The target was a zinc finger CGNR domain-containing protein from Paenibacillus, with the sequence: MTLNNTGSFPLLSGHPSLDLVNTELVRRGIRHDLLIRPEDLTAWLEALNMKESLPSLQHASSEITKEALNKVKEFRIVVRDMYERLADGREVTRSWIRLMEACIANAPLSYHFLDGRLVPVPLGSDTDAILSLVALDALRLLEAGELAYLHRCSNPECVLLYVDRSGRRKWCSMKICGNRIKVARNQAKKDHNQDM

The starting design was a 65-residue minibinder, with the sequence: SEEELEEFLMEYYKKEAEELFEEFIEQGFSSSEAMKILLEIYKKELGPDRAHELIVALFEKLLNQ

Computed backbone of the complex, before any changes:
Amino acid sequence: MTLNNTGSFPLLSGHPSLDLVNTELVRRGIRHDLLIRPEDLTAWLEALNMKESLPSLQHASSEITKEALNKVKEFRIVVRDMYERLADGREVTRSWIRLMEACIANAPLSYHFLDGRLVPVPLGSDTDAILSLVALDALRLLEAGELAYLHRCSNPECVLLYVDRSGRRKWCSMKICGNRIKVARNQAKKDHNQDM
Amino acid sequence: SEEELEEFLMEYYKKEAEELFEEFIEQGFSSSEAMKILLEIYKKELGPDRAHELIVALFEKLLNQ
Repeated sequence: MTLNNTGSFPLLSGHPSLDLVNTELVRRGIRHDLLIRPEDLTAWLEALNMKESLPSLQHASSEITKEALNKVKEFRIVVRDMYERLADGREVTRSWIRLMEACIANAPLSYHFLDGRLVPVPLGSDTDAILSLVALDALRLLEAGELAYLHRCSNPECVLLYVDRSGRRKWCSMKICGNRIKVARNQAKKDHNQDM
Repeated sequence: SEEELEEFLMEYYKKEAEELFEEFIEQGFSSSEAMKILLEIYKKELGPDRAHELIVALFEKLLNQ
């Protein structure tokens, strides 16, 4: 129903920092932001199973504010800029690492043991808590060496990023970019065949 | 030194970015729109390395307010 109808998050890796960046995409030259309203951010958090780490958002009367959405969208810009630089072969900057650490410090992590799992629960406002979880993910990916395998999608009109250790993956997904390239080739063949 | 000159220039541009950010807000842009516009302007004018440092510094300032 509502969550499945938001299949508008076309590329979920399960890494919140990368998945946040990929809430912006370009299709056929048109930019689409998947986080327009606070409800979109709520749906994103649910899709990544992050709400159990955000207990203040689990109550029926709790809603993400427009201010929280705006702050998350600001943060997305900073994370995307670094991730694009990494995909282009640049190294992470010390200033960016310090920023991630500051985001975590603004909502330090506590941990709850729930159903046999250790669940991180940041201590802070909803905004600071979301940023803390995303920043933690970014530093964990950096620690694990995963950010060295960030790639841009091979479609030059696509802004999506993905991690692939094998080096064989060309597209962010076949549904998004593989099909678009296939459709464009077929149209070009039709246009060429109709020329004089 | 070249390092001291770079620090001076970056401090100048950080103040400029903050002023331009506030101008965009006064004109009705959202904060994320303003940041995105500034990132693209500084990428073109100063190159991607300086633009990166400027956007990190701007967000850090906004986070602490």

The site was a largely helical surface of the target, where the hydrophobic side chains of Phe75, Ile77, Val78, Met82, Trp96 and Leu99 lay among charged residues such as Glu74, Asp81 and Arg85. Target Glu24 joined it from a strand, and Arg90 and Thr93 from a loop. The binder met this surface with helices 2 and 3. All structures and binding effects described here were computed, and none was measured. Each step mutated the best binder so far, termed the baseline.

The first step was Lys36Glu, in helix 2, where the lysine formed a salt bridge with target Glu24 and rested against Ile77, but also lay near the like charge of target Arg31. The mutation was predicted to be harmless but no improvement, and the baseline stayed. The glutamate paired with target Arg31, so the charge reversal apparently traded one salt bridge for another of similar value.

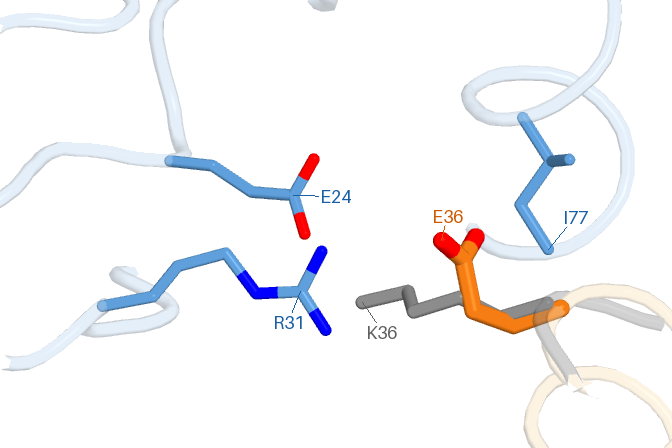
Lys36Glu is shown with target Glu24, Arg31 and Ile77, with the old side chain in gray, the new one in orange and the target residues in blue. These views use one predicted model apiece and draw its polar contacts as dashes; the text follows the consensus of the predictions, so the two can differ.

Step 2, Lys36Glu + His52Tyr, repeated that reversal alongside a change in helix 3. The histidine hydrogen-bonded to target Asp81 and Thr93 and nestled against Met82, Arg85 and Trp96. The pair scored far below the baseline, and the binder could not be placed reliably on the target. Since Lys36Glu alone had been neutral, His52Tyr was the likely cause, perhaps because the longer tyrosine could not reproduce the histidine's hydrogen bonds in the same space.

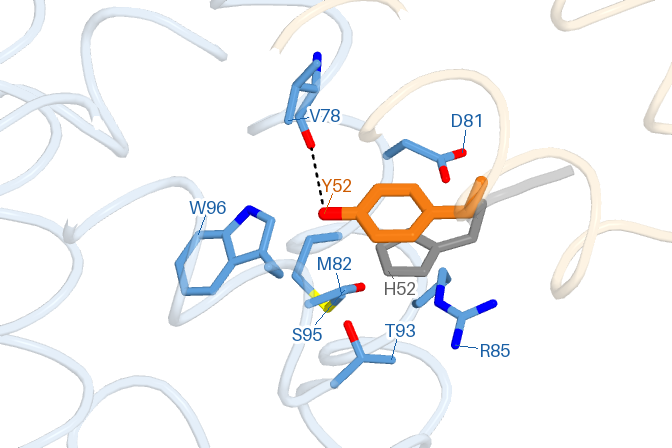
His52Tyr is shown among target residues including Asp81, Met82, Arg85, Thr93 and Trp96.

In step 3, Lys36Trp + Phe59Leu replaced the lysine paired with target Glu24 and a helix 3 phenylalanine whose ring lay among target Lys71, Glu74, Phe75, Val78, Leu99 and Leu131. Predicted binding diminished sharply, and the bound arrangement became uncertain. Leucine may have underfilled the ring's pocket, although the loss of the lysine's charge could also have contributed.

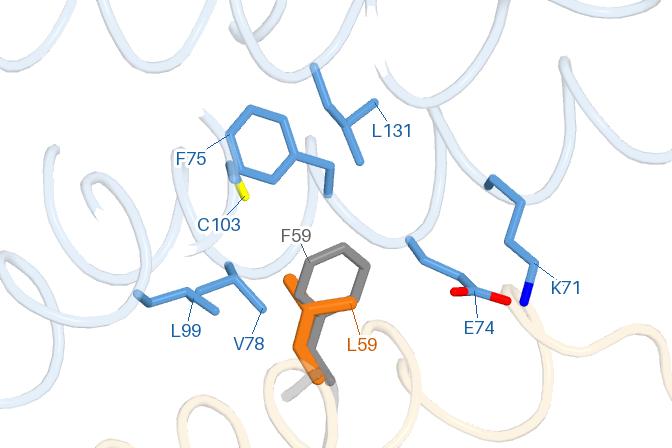
Phe59Leu is shown with target residues including Phe75, Val78, Leu99 and Leu131.

Step 4 introduced Lys43Arg + Ile55Arg. The lysine, in helix 2, formed a salt bridge with target Asp81, while the isoleucine, in helix 3, only grazed target Ile77, Val78 and Asp81. The combination was predicted to be very harmful and gave no dependable model of the complex. A long, charged arginine may have fitted poorly beside the hydrophobic residues facing position 55, but neither mutation was tested alone.

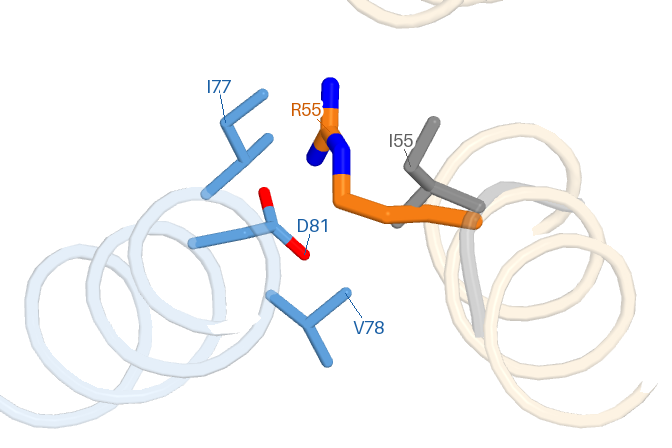
Ile55Arg is shown beside target Ile77, Val78 and Asp81.

Val56Ala + Glu60Asp, in step 5, shortened two side chains of helix 3. The valine had rested on target Ser95, Trp96 and Leu99, and the glutamate on the same Leu99. This variant fell far below the baseline in the predictions, with no trustworthy placement on the target. Both mutations removed carbon atoms from around target Leu99, which plausibly loosened the packing there.

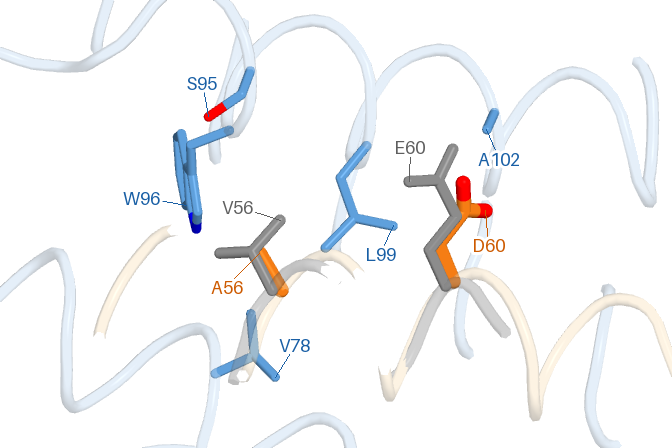
Val56Ala + Glu60Asp is shown with target Val78, Ser95, Trp96, Leu99 and Ala102.

Step 6, Glu53Thr + Phe59Val, altered a helix 3 glutamate that hydrogen-bonded to target Ser95, together with the ring lying against target Phe75, Val78 and Leu99. It was predicted to diminish binding greatly, and the new contacts could not be assigned. A small, branched valine probably could not reach as far as the ring, and both threonine and valine are relatively poor helix formers.

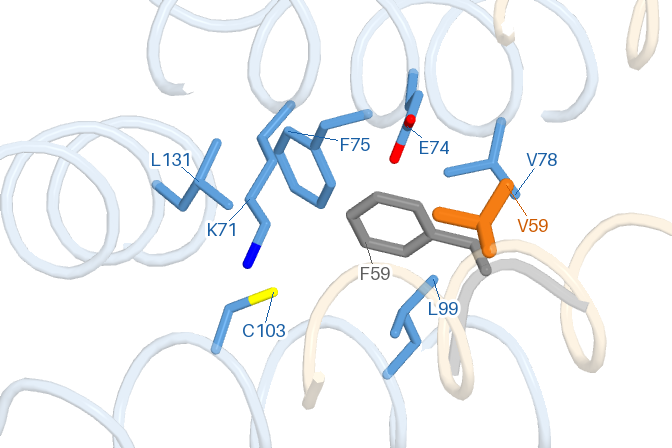
Phe59Val is shown with target residues including Glu74, Phe75, Val78 and Leu99.

Step 7 combined Asp49Ser + Leu62His, near opposite ends of helix 3. The aspartate formed salt bridges with target Arg85 and Arg90, whereas the leucine made only glancing contact with target Lys71 and Glu74. The variant scored level with the baseline and was not retained. The serine hydrogen-bonded to target Arg85, and the histidine to target Glu74, with a backbone hydrogen bond to Lys71 as well. Binder Met35 and Ile55 gained packing, while binder Pro48 lost its backbone hydrogen bond to target Arg85. These gains and losses appeared to cancel.

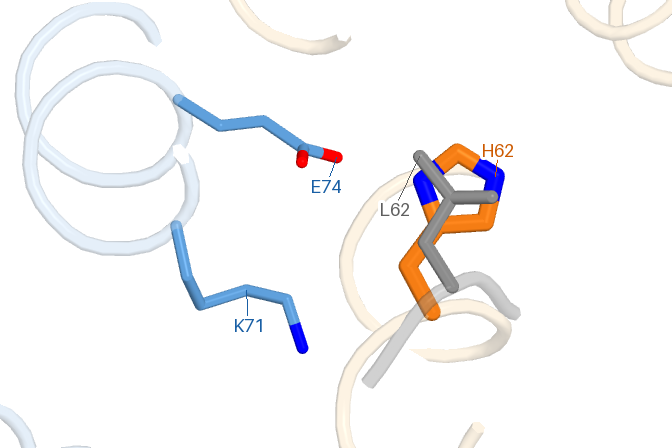
Leu62His is shown beside target Lys71 and Glu74.

In step 8, Met35Asn + Val56Trp changed a helix 2 methionine lying against target Glu74 and the valine facing target Ser95, Trp96 and Leu99. A large loss of binding was predicted, and the binder's position was no longer well defined. Tryptophan may have been too bulky for the valine's place, though the shorter, polar asparagine could have shared responsibility.

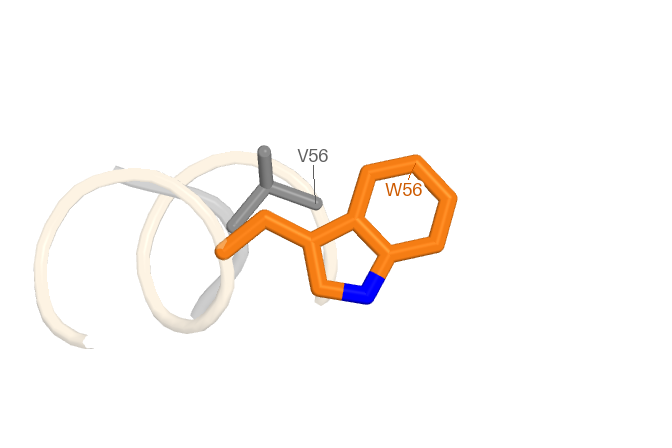
Val56Trp is shown with the old binder laid onto the new pose, where no target residue is near enough to be drawn.

Step 9 made the single mutation Phe59Asn, exchanging the ring that faced target Phe75, Val78, Leu99 and Leu131 for a small amide. On its own, this was predicted to be very harmful, and no reliable complex emerged. The result tied a large effect directly to position 59, most likely because a short polar group could not cover this hydrophobic patch.

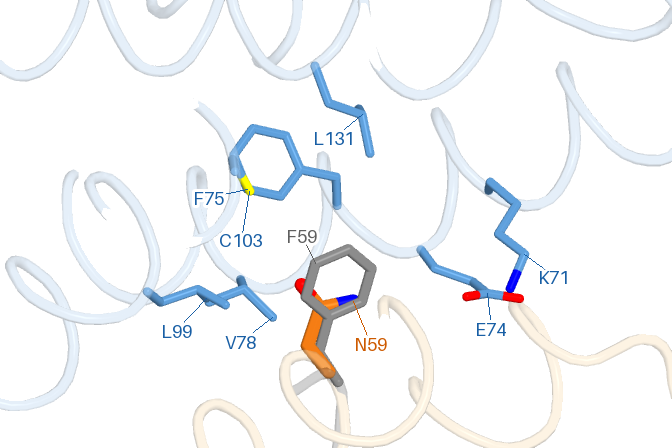
Phe59Asn is shown among target residues including Phe75, Val78, Leu99 and Leu131.

Step 10, Met35Val + Lys36Glu, changed the helix 2 neighbours that contacted target Glu74 and Glu24, respectively. The variant scored below the baseline. The glutamate again paired with target Arg31, while the valine lay against target Ile77 instead of Glu74. Given the neutrality of Lys36Glu alone, the cost probably came from Met35Val, through valine's shorter reach or its weaker preference for a helix.

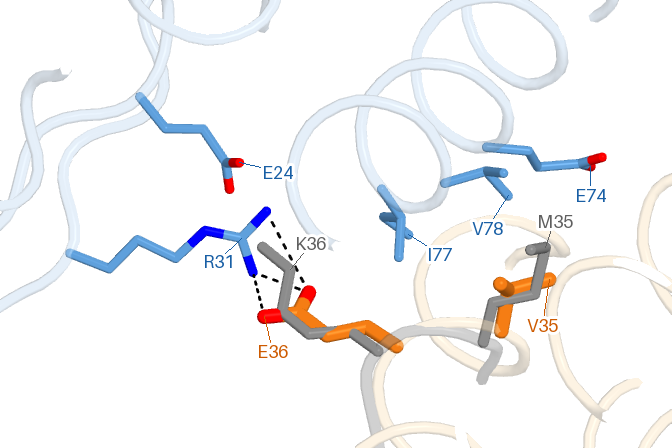
Met35Val + Lys36Glu is shown with target Glu24, Arg31, Glu74, Ile77 and Val78.

Step 11 was Glu19Arg + Val56Leu. The glutamate, in helix 1, had no persistent contact with the target, and the valine touched target Ser95, Trp96 and Leu99. The pair was predicted to boost binding and became the baseline. The leucine kept the valine's partners and also reached target Val78, although binder Phe59 lost contact with target Leu131. The arginine found no lasting partner on the target. Either fuller packing or the altered charge could have helped, and this step did not separate them.

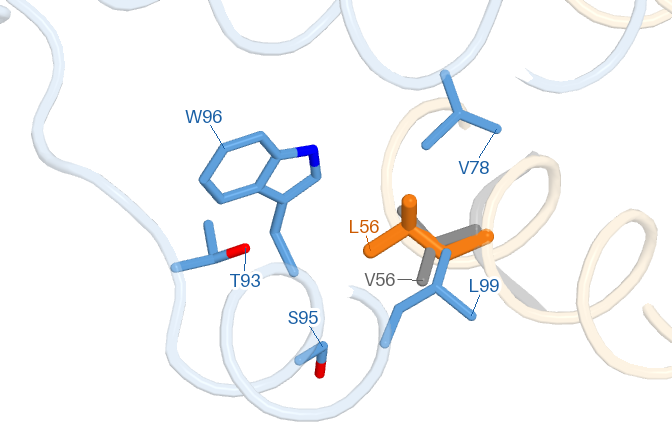
Val56Leu is shown with target Val78, Thr93, Ser95, Trp96 and Leu99.

Phe8Tyr, in step 12, added a hydroxyl group to a helix 1 ring that did not consistently touch the target. The mutation was predicted to be helpful and was carried forward with Glu19Arg + Val56Leu. The tyrosine had no stable target contact either, so the interface did not explain the gain.

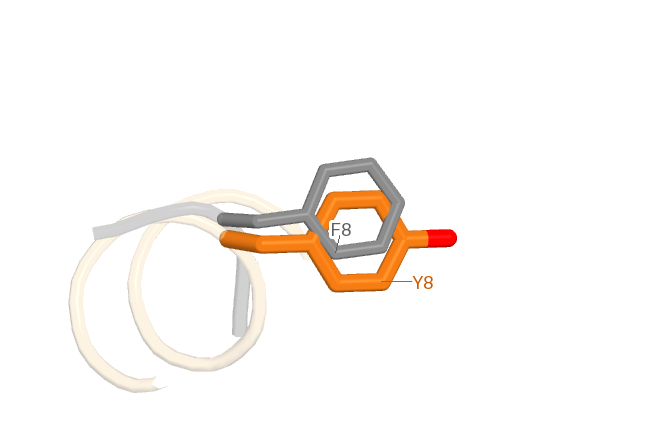
Phe8Tyr is shown with no target residue close enough to be drawn.

Step 13, Leu56Val, restored the starting residue where leucine lay against target Val78, Ser95, Trp96 and Leu99. Predicted binding was essentially unchanged, and the baseline kept its leucine. The valine gave up target Val78, while binder Phe59 regained target Leu131. The two aliphatic residues thus seemed interchangeable, which suggested that the gain in step 11 owed more to Glu19Arg.

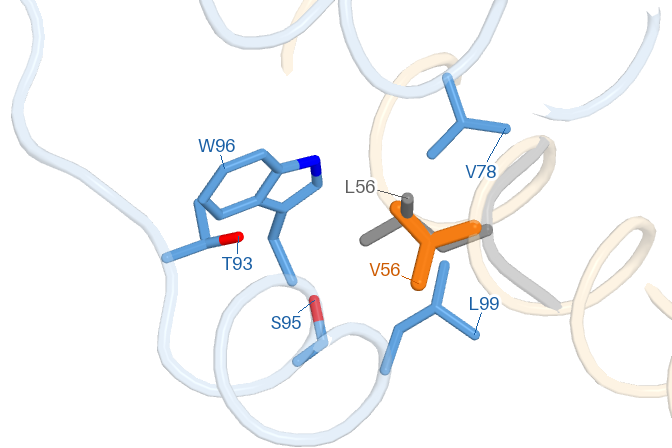
Leu56Val is shown beside target Val78, Thr93, Ser95, Trp96 and Leu99.

Step 14 placed Pro48Gln + Asp49Trp at the beginning of helix 3, where the proline's backbone hydrogen-bonded to target Arg85 and the aspartate paired with target Arg85 and Arg90. The result scored far below the baseline. Both new residues merely brushed target Arg85. Serine had been tolerated at position 49 in step 7, so lost charge alone seemed an insufficient explanation. Tryptophan's bulk, the removal of proline or the lack of compensating polar contacts may have mattered.

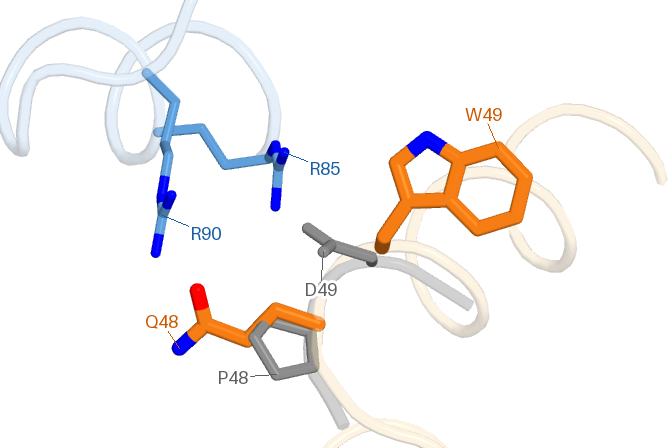
Pro48Gln + Asp49Trp is shown with target Arg85 and Arg90.

In step 15, Lys36Trp + Phe59Met replaced the partner of target Glu24 and the ring set among target Lys71, Glu74, Phe75, Val78 and Leu99. Together they were predicted to be strongly harmful. The tryptophan scarcely reached target Arg31 and Ile77, while the methionine kept the ring's partners except Lys71. Binder His52 lost its packing against target Trp96, and binder Glu60 against target Leu99, although binder Leu63 gained target Cys103. A flexible methionine may have seated helix 3 less firmly, but the missing salt bridge was also a candidate.

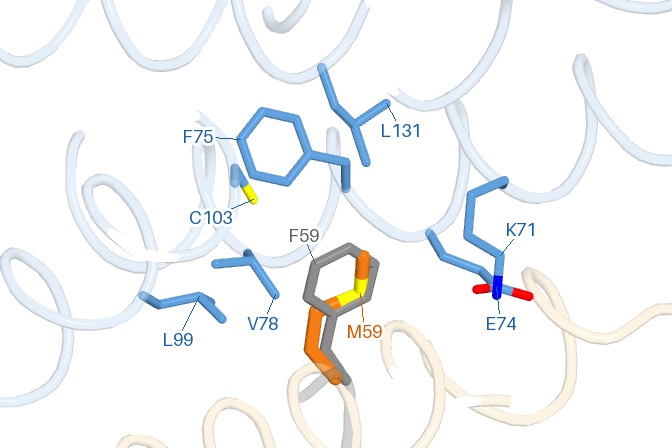
Phe59Met is shown with target residues including Lys71, Glu74, Phe75, Val78 and Leu99.

Step 16, Ser31Tyr + Lys36Leu, changed the helix 2 serine that hydrogen-bonded to target Glu74 and the lysine that paired with target Glu24. Binding was predicted to diminish markedly. The tyrosine lay against target Glu74 without a hydrogen bond, and both the leucine and binder Met35 touched target Ile77. Added nonpolar contact apparently could not replace the polar interactions with these acidic residues.

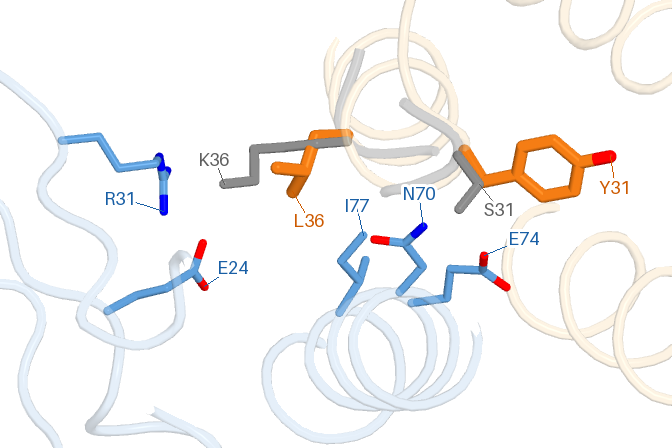
Ser31Tyr + Lys36Leu is shown with target Glu24, Arg31, Asn70, Glu74 and Ile77.

Step 17 was Glu26Lys + Leu56Val. The glutamate, in helix 1, had no regular partner on the target, and the leucine touched target Val78, Ser95, Trp96 and Leu99. The variant scored above the baseline and replaced it. The valine again lost target Val78, and binder Lys36 regained packing against target Ile77. Because Leu56Val alone had been neutral on the same baseline, Glu26Lys probably supplied the gain. The lysine made no lasting target contact, so any explanation, such as a longer-range electrostatic effect, remained tentative.

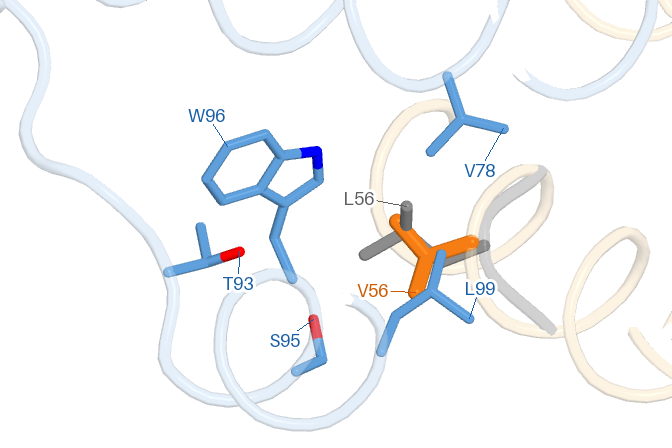
Leu56Val is shown among target Val78, Thr93, Ser95, Trp96 and Leu99.

The best design overall carried Phe8Tyr + Glu19Arg + Glu26Lys, with position 56 back at valine. It scored far above the starting design, and its interface was predicted with confidence. Its sequence was: SEEELEEYLMEYYKKEAERLFEEFIKQGFSSSEAMKILLEIYKKELGPDRAHELIVALFEKLLNQ

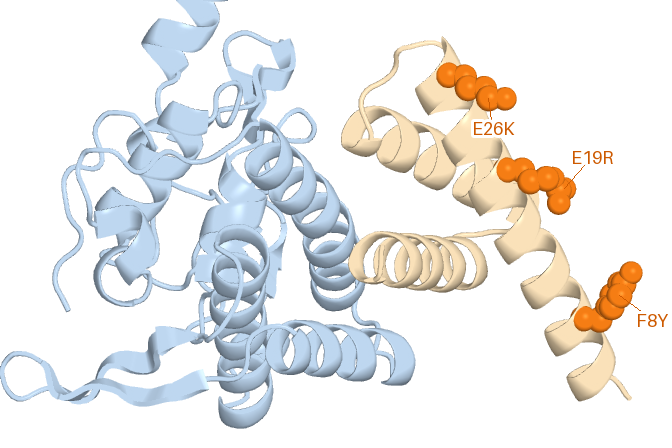
The whole final complex is shown with the target in pale blue, the binder in pale orange and the side chains that differ from the start as orange spheres.

Taken together, the predictions favored a binder that anchored helix 3 on the target's hydrophobic patch. They preferred phenylalanine at binder position 59, against target Phe75, Val78 and Leu99, and histidine at position 52, hydrogen-bonded to target Asp81 and Thr93. Binder position 56 suited a medium aliphatic side chain, either valine or leucine, and position 35 suited methionine better than valine. Around this core, the favored designs kept polar partners for the target's charges: binder Ser31 for target Glu74, binder Lys43 for target Asp81, and a small polar or acidic residue at position 49 for target Arg85. Binder position 36 accepted lysine or glutamate, each of which found a salt bridge.

The predictions disfavored variants with smaller, nonaromatic residues at binder position 59, tyrosine at 52, alanine or tryptophan at 56, arginine at both 43 and 55, or bulky hydrophobic groups in place of the polar contacts, although most of this evidence came from paired mutations. What they favored most was an interface left intact, combined with tyrosine at position 8 and basic residues at positions 19 and 26 of helix 1, none of which held a steady contact with the target.